The starting design was an antibody Fv set against a DUF5666 domain-containing protein from Acidobacteriota. All structures and binding outcomes described here are computational estimates, with no measurements behind them.

Target: MKKFTGIMLLLALAAAIASAGDSEKSNSQTQTINGYLVDVACARENSTHPEPGFAAKHSKNCLQMAECAQTGYAILTDENKIIKLDKQSNETAKSVIASSDKKDNFKVTATGVLNGDTFSAQSLKLQ

Starting design: VH: EVQLQQSGAELVKPGASVKLSCTASGFTSTNFYIHWVKQRPEQGLEWIGRISIDTGITRYDPKFQGKATITADTSSNSAYLQVSSLTSEDTAVYYCARSRLGRLWFDYWGQGTSVTVSS VL: DIQMTQTTSSLSASLGDRVTISCRASQDINDYLNWYQQKPDGTVKLLIYYADYLKSGVPSRFSGSGSGTDYSLTISNLEQEDVATYFCQQSDSNDLTFGGGTKLEIK

This is the structural model for those sequences.
């Protein structure tokens, strides 16, 4: 039977030094993205067959078509990047669309965290 | 290039049904709608409904619910219109037309199929 | 249903004329207005979508204009091949409707 319990104090000091580096783990920081709210299906169709003014003219009616809405929503940025929303953020997007009087031009500012290729919006607001 | 080819003219009796076909060719994409449009002699155009080729989701003008049935076969890029309980009011040219997914303007049209209901 | 009205059912014009075909919606359709050409043989083609966007391959003598409830198709420098019936169609609603058509003839 070995009793090596007398070294705990020195290890605690080493752990304190290691804690000073944890601030660098903020890679999952809140980001702000700007762009147009689009459904994933129509965004994919446009990437293969581009349409003039696609994002700005993507109407509320199109966003709410069943075959479009069931694919979820994304934010199409000015750099033509398609950023998909997560499940909860899709429900927020549905509410933003439904409560708006806009017919098209669904420009949004979203604040949240990007998890892989999916954005978890803490805020999603029409500009 | 997209091309819509419709089935040939139909002569049918009152009370029967007719099934018309529309085949899209030129692309392998299934990401579009096929719409059906009715034109009676010397009259304008009436939208019947649409189907998403990829999902099979349909929408009908309320006037055609129960009268028209739209179906699709994704593997052949084809859509079908069945019109039931035919009367003289159903004598028309029936067009199929395409729109891209999420769009409701018809960028390609079939040649039309003449249906004559003769008593 | 959104009612689409083309009050002029037919018109005659001379080669080289500028003609304007009108279309009125029963409510604001937010520029979701499309124009089609139906040739005498029954062939139908898209000319204009979203009020004023010319479909690729359509001659530039065709143009669309308007907003709200009132829209127009203009054909400048009329040619023999423009003999057709012209239909407007709204796409603001999921229940699509057409105008009654305007038949254009060359005199």
């Amino acid at each position: 039977m070995k009793k090596f319990t007398g070294i705990m104090l020195l290890l605690a000091l080493a752990a304190a030094i290691a804690s000073a580096g944890d601030s660098e783990k903020s890679n999952s920081q809140t980001q702000t993205i700007n762009g147009y709210l689009v459904d994933v299906a129509c965004a994919r169709e446009n990437s293969t067959h581009p349409e003039p003014g696609f994002a700005a003219k993507h109407s509320k009616n199109c966003l709410q078509m069943a075959e479009c809405a069931q694919t979820g929503y994304a934010i199409l940025t000015d750099e033509n990047k398609i950023i998909k929303l997560d499940k909860q953020s899709n429900e927020t997007a549905k509410s933003v669309i439904a409560s708006s009087d806009k017919k098209d031009n669904f420009k949004v500012t979203a604040t949240g965290v990007l998890n892989g290729d999916t954005f978890s919006a803490q805020s999603l607001k029409l500009q | 290039e997209v091309q819509l080819q419709q089935s040939g003219a139909e002569l049918v009796k009152p009370g029967a049904s007719v099934k018309l076909s529309c085949t899209a060719s030129g692309f392998t994409s299934t990401n579009f709608y096929i719409h059906w449009v009715k034109q009676r002699p010397e009259q304008g155009l009436e939208w019947i409904g649409r189907i998403s080729i990829d999902t099979g989701i349909t929408r009908y003008d309320p006037k055609f619910q129960g009268k028209a049935t739209i179906t699709a076969d994704t593997s052949s890029n084809s859509a079908y219109l069945q019109v039931s309980s035919l009367t003289s009011e159903d004598t028309a040219v029936y067009y199929c037309a395409r729109s891209r997914l999420g769009r409701l303007w018809f960028d390609y049209w079939g040649q039309g199929t003449s249906v004559t209901v003769s008593s | 249903d959104i009612q689409m009205t083309q009050t002029t059912s037919s018109l005659s014009a001379s080669l080289g004329d500028r003609v304007t075909i009108s279309c009125r919606a029963s409510q604001d359709i937010n520029d979701y207005l499309n124009w089609y050409q139906q040739k005498p043989d029954g062939t139908v083609k898209l000319l204009i979508y979203y009020a004023d966007y010319l479909k690729s391959g359509v001659p530039s003598r065709f143009s669309g204009s308007g907003s709200g409830t009132d829209y127009s198709l203009t054909i400048s420098n009329l040619e023999q091949e423009d003999v057709a019936t012209y239909f407007c169609q709204q796409s603001d609603s999921n229940d699509l409707t057409f105008g009654g058509g305007t038949k254009l003839e060359i005199k």

Numbering runs sequentially along each chain. Antibody residues carry VH or VL, and residues without a prefix belong to the target.

CDR-H3 faced an acidic patch, where VH R100 formed salt bridges with E45 and E51, and VH R103 paired with E51. Between them, VH L101 rested against A41, C42 and E67. On the light chain, VL Y32 hydrogen-bonded to D104, VL Y50 lay against K57, and VL D92 paired with K103.

The first variant, VH F27→R/VH R100→Y/VL S91→A, came out about level in the prediction, so the starting design remained the current lead. The tyrosine gave up arginine's salt bridges but lay against E45 and hydrogen-bonded to H49. New contacts elsewhere, including a salt bridge from VL D31 to K57, may have compensated.

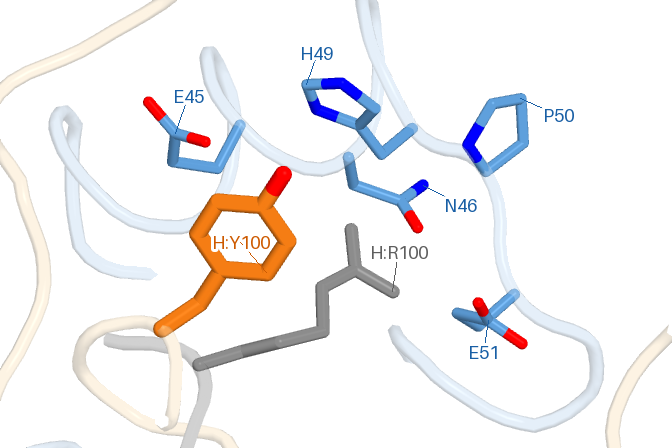
VH R100→Y near E45, H49 and E51, with the old side chain gray, the new one orange and target residues blue. These views use one predicted model apiece and draw its polar contacts as dashes; the text follows the consensus of the predictions, so the two can differ.

VL N30→D/VL Y32→F was predicted to bind far more weakly. VL N30 had touched K103, and VL Y32 had hydrogen-bonded to D104. No reliable arrangement of the complex emerged, leaving the new contacts unknown.

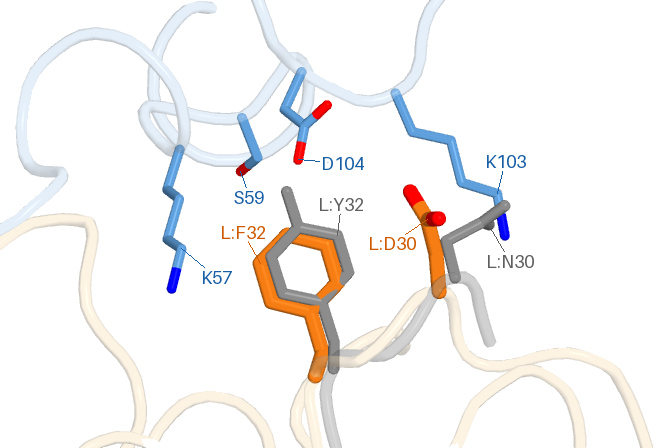
VL Y32→F and VL N30→D beside K57, S59, K103 and D104.

For VH R103→K/VL Y32→I/VL S91→M, the predicted effect was strongly negative, and the antibody could not be placed with confidence. Lysine kept the charge but lacked the flat, branched tip of arginine, which may have suited E51, F54 and H58. Isoleucine also removed the ring beside S59 and D104.

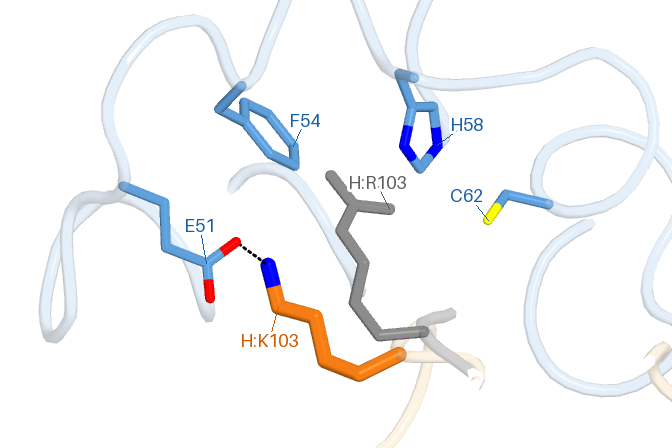
VH R103→K among E51, F54, H58 and C62.

VH F27→S/VH S29→L/VL D92→N came out far behind in the prediction, without a dependable structure. The VH positions had made little or no contact, so neutralizing the partner of K103 was one plausible cause, though a change in CDR-H1 shape was another.

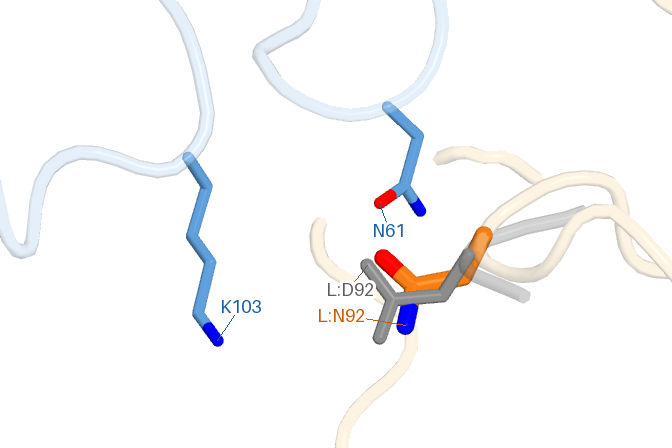
VL D92→N next to N61 and K103.

VL Y53→M/VL S91→D was predicted to improve binding and became the current lead. Methionine rested on P52 as tyrosine had, the aspartate only grazed N61, and VL Y32 lost its packing against D104. These contacts did not explain the gain.

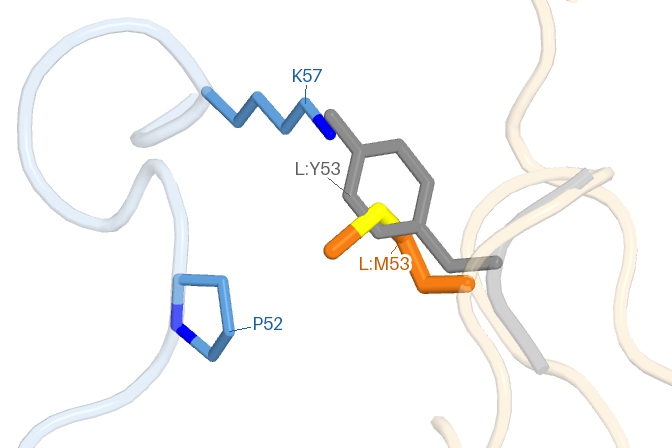
VL Y53→M with P52 and K57.

VH L101→I/VL Y50→R/VL M53→R was expected to be a much weaker binder, and its placement was uncertain. Isoleucine moved the branch point of a side chain fitted against A41 and E67. The arginines replaced residues touching K57 and P52, and may have been repelled by that lysine.

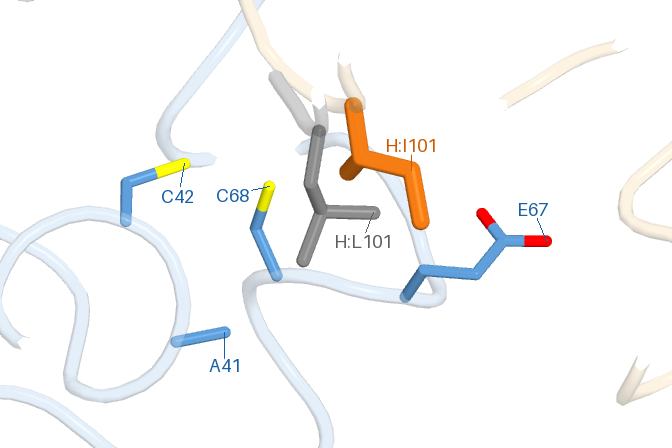
VH L101→I facing A41, C42, E67 and C68.

VH D54→T/VH R100→L/VH R103→Q was predicted to impair binding severely, leaving no trustworthy complex. VH D54 had made no lasting contact, but the arginines had supplied salt bridges to E45 and E51. Removing both charges probably left that acidic patch poorly matched.

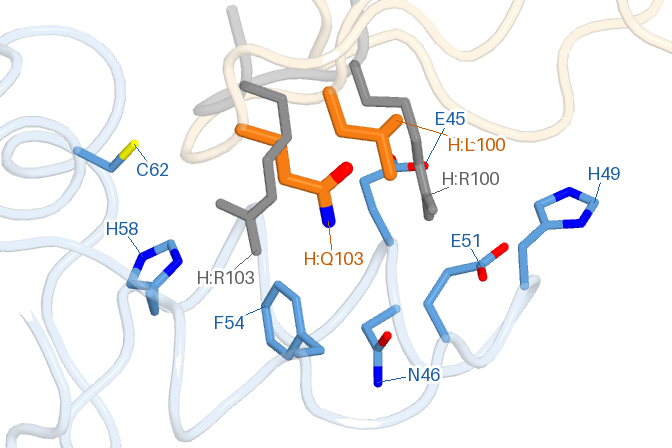
VH R100→L and VH R103→Q around E45, H49, E51 and F54.

The prediction put VH N31→Q/VH L101→Y/VL N30→L far behind, again with no settled structure. VH N31 had only brushed A41 and E45, while VL N30 had touched K103. A bulky tyrosine may have fitted poorly where leucine had met A41 and E67.

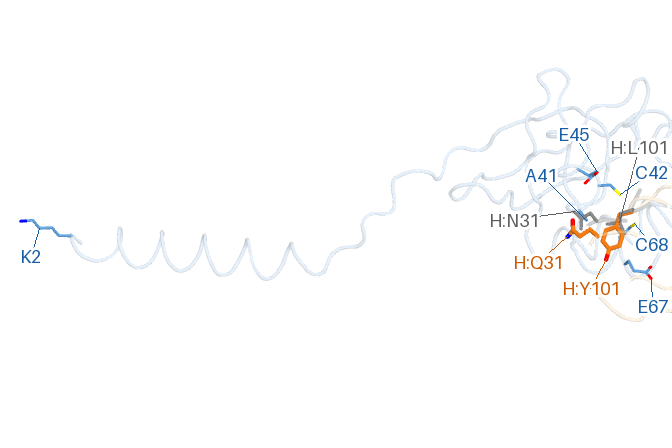
VH L101→Y and VH N31→Q near A41, C42, E45 and E67.

VH Y33→T/VL M53→Y/VL N94→L was predicted to bind far more tightly and took over as the current lead. Threonine gave up contacts with M65 and E67, and the restored tyrosine sat on P52. Leucine exchanged a hydrogen bond to N61 for packing, while the backbone of VL D92 gained a hydrogen bond to that residue. A better fit around N61 may have helped, although no mutation was tested alone.

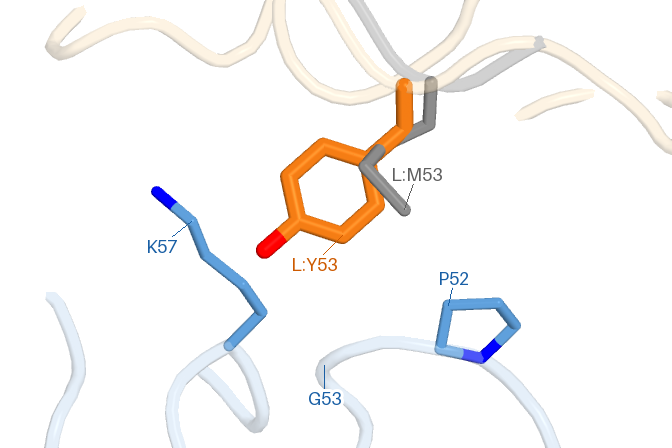
VL M53→Y beside P52, G53 and K57.

With VH W105→Y/VL Y32→F/VL D91→S, the predicted effect was positive, and all three mutations were carried forward. Tyrosine kept tryptophan's contact with E51 and added a hydrogen bond, a natural role for a hydroxyl beside a carboxylate. Phenylalanine lost the hydrogen bond to D104 but lay against K57, S59 and D104, suggesting that bond was dispensable. Serine made no steady contact, while VH R103 gained a salt bridge to E45.

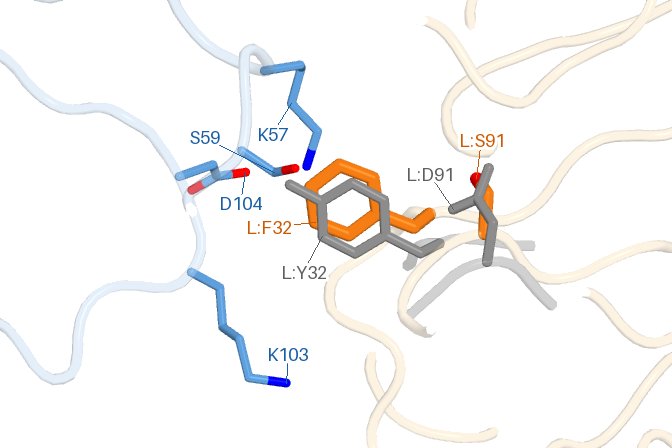
VL Y32→F and VL D91→S with K57, S59, K103 and D104.

VH R100→T/VH L101→V/VL F32→A fell far behind this new lead in the prediction. Threonine still touched E45 but lost arginine's salt bridges and backbone hydrogen bonds, and alanine no longer reached the target. Valine kept A41 and traded C42 for E67 and C68, so the other two mutations seemed likelier causes.

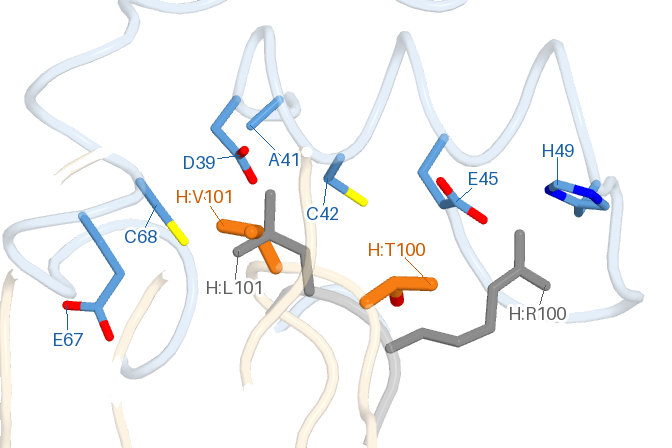
VH L101→V and VH R100→T near A41, C42, E45, H49 and E67.

Much weaker binding was predicted for VH R103→G/VH Y105→F/VL Y50→I. Glycine surrendered contacts with E45, N46 and F54, and phenylalanine, lacking the hydroxyl, let go of E51. Isoleucine still met K57, suggesting that the damage lay mainly at the acidic patch.

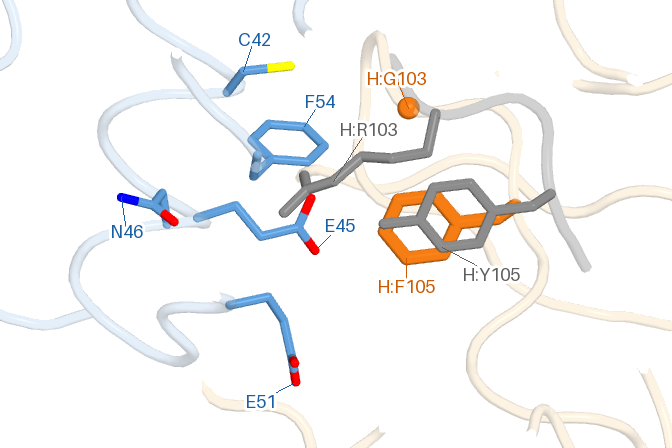
VH R103→G and VH Y105→F facing E45, N46, E51 and F54.

VH R100→M/VL Y50→K was predicted to impair binding sharply. Methionine preserved packing against E45 and H49 but none of arginine's polar bonds. Lysine left K57 for a salt bridge with E51, apparently too little compensation, especially as VH R103 also lost its bridge to E45.

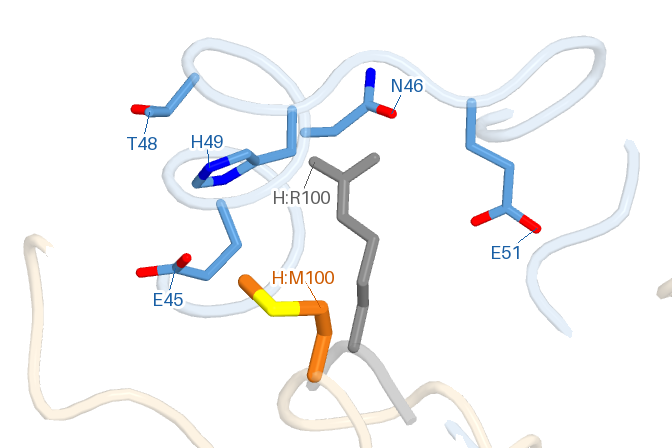
VH R100→M alongside E45, H49 and E51.

VH L101→G/VH R103→N/VL N30→S had a strongly negative predicted effect. Serine kept the backbone hydrogen bond to K57 and hydrogen-bonded to K103, but both shortened VH residues merely skimmed the target. Losing their hold on A41, C42, E45 and N46 probably mattered most.

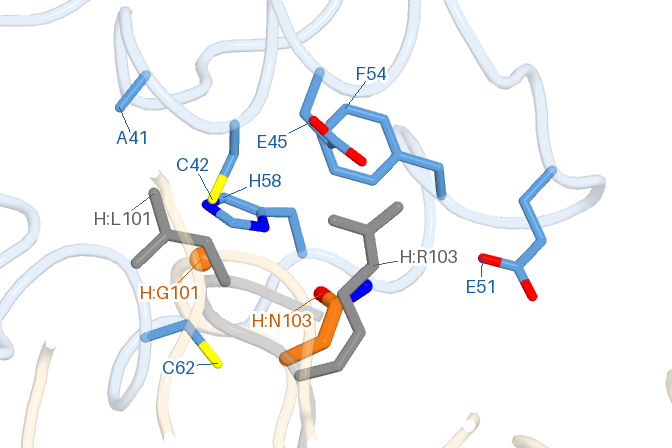
VH R103→N and VH L101→G among A41, C42, E45 and F54.

VL Y49→F/VL Y53→G was expected to be a weaker binder. VL Y49, a framework residue, had touched E51 and hydrogen-bonded to the backbone of P52, while VL Y53 had covered P52 and G53. Neither replacement held a steady contact, which likely accounted for the decline.

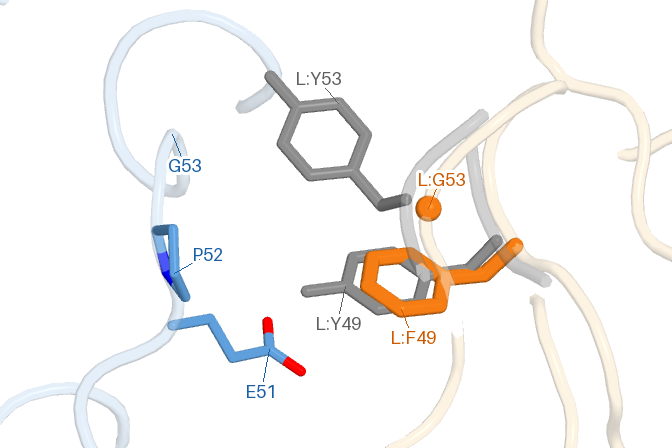
VL Y49→F and VL Y53→G by E51, P52 and G53.

VH S52→V/VH R103→M/VL Y50→F came out far behind in the prediction. Valine still touched E67, methionine F54 and phenylalanine K57, but arginine's bonds to E45 and N46 were gone. VH D107 also sat close to the like-charged E51, pointing to a poorer electrostatic match.

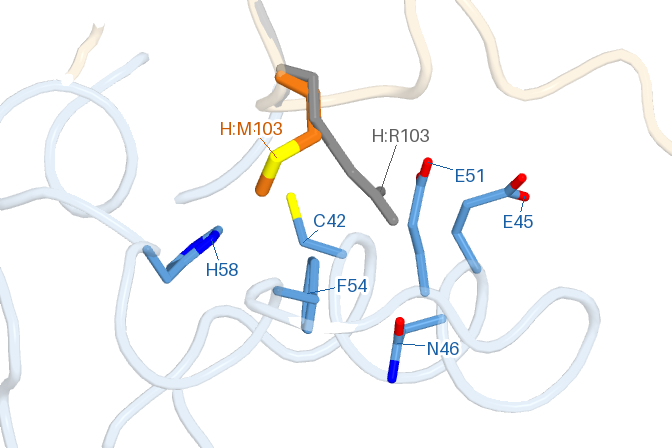
VH R103→M near E45, N46, E51 and F54.

VH R100→K/VH R103→N/VL N30→D was predicted to bind more weakly. Lysine retained the salt bridge to E51 and the hydrogen bond to the H49 backbone, perhaps limiting the loss. Neither VH position bridged to E45 any longer, and the aspartate brought negative charge close to D104.

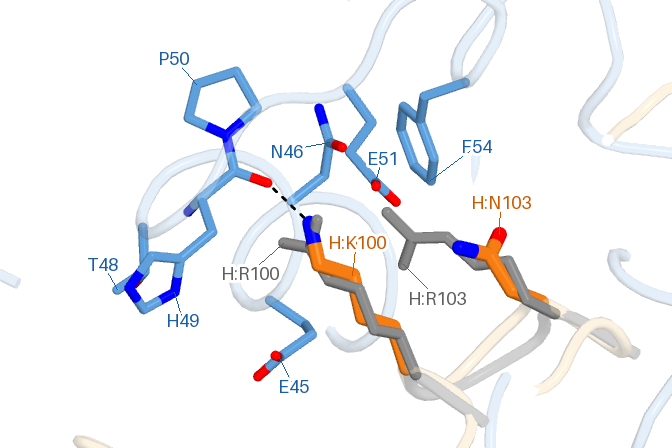
VH R100→K and VH R103→N with E45, N46, H49 and E51.

The best design overall came from the tenth variant and was predicted to bind far more tightly than the start, with a confidently modelled interface. Its net mutations were VH Y33→T/VH W105→Y/VL Y32→F/VL N94→L, since VL positions 53 and 91 had returned to their original residues.

Final design: VH: EVQLQQSGAELVKPGASVKLSCTASGFTSTNFTIHWVKQRPEQGLEWIGRISIDTGITRYDPKFQGKATITADTSSNSAYLQVSSLTSEDTAVYYCARSRLGRLYFDYWGQGTSVTVSS VL: DIQMTQTTSSLSASLGDRVTISCRASQDINDFLNWYQQKPDGTVKLLIYYADYLKSGVPSRFSGSGSGTDYSLTISNLEQEDVATYFCQQSDSLDLTFGGGTKLEIK

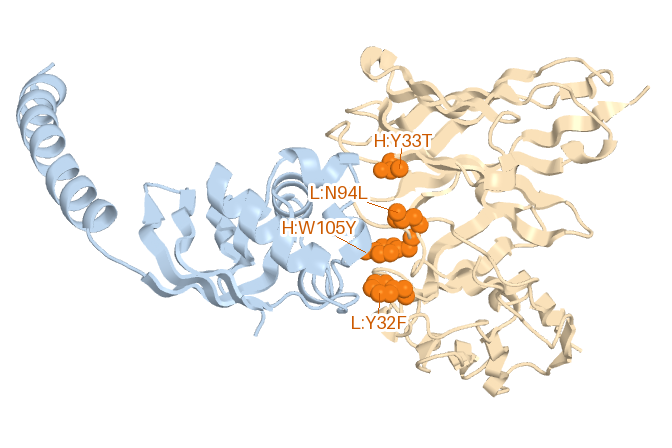
The whole final complex, with the target pale blue, the antibody pale orange and side chains that differ from the start as orange spheres.

Against this target, the predictions favored positive charge and hydrogen-bond donors facing E45 and E51, supplied by VH R100, VH R103 and VH Y105. Every variant replacing VH R103 fell behind, while at VH position 100 only the variant with tyrosine held level. They also favored leucine at VH position 101 against A41 and C42, and at VL position 94 against N61 and M65.

Elsewhere, the preferred pattern was tyrosine at VL positions 49, 50 and 53 along the stretch from E51 to K57, an aromatic ring at VL position 32, and VL D92 opposite K103. Because mutations always came in groups, these individual preferences remain inferences. The predictions argued against stripping charge from CDR-H3, reshaping VH L101, trimming away the light chain's contacting rings, or placing an acid beside D104.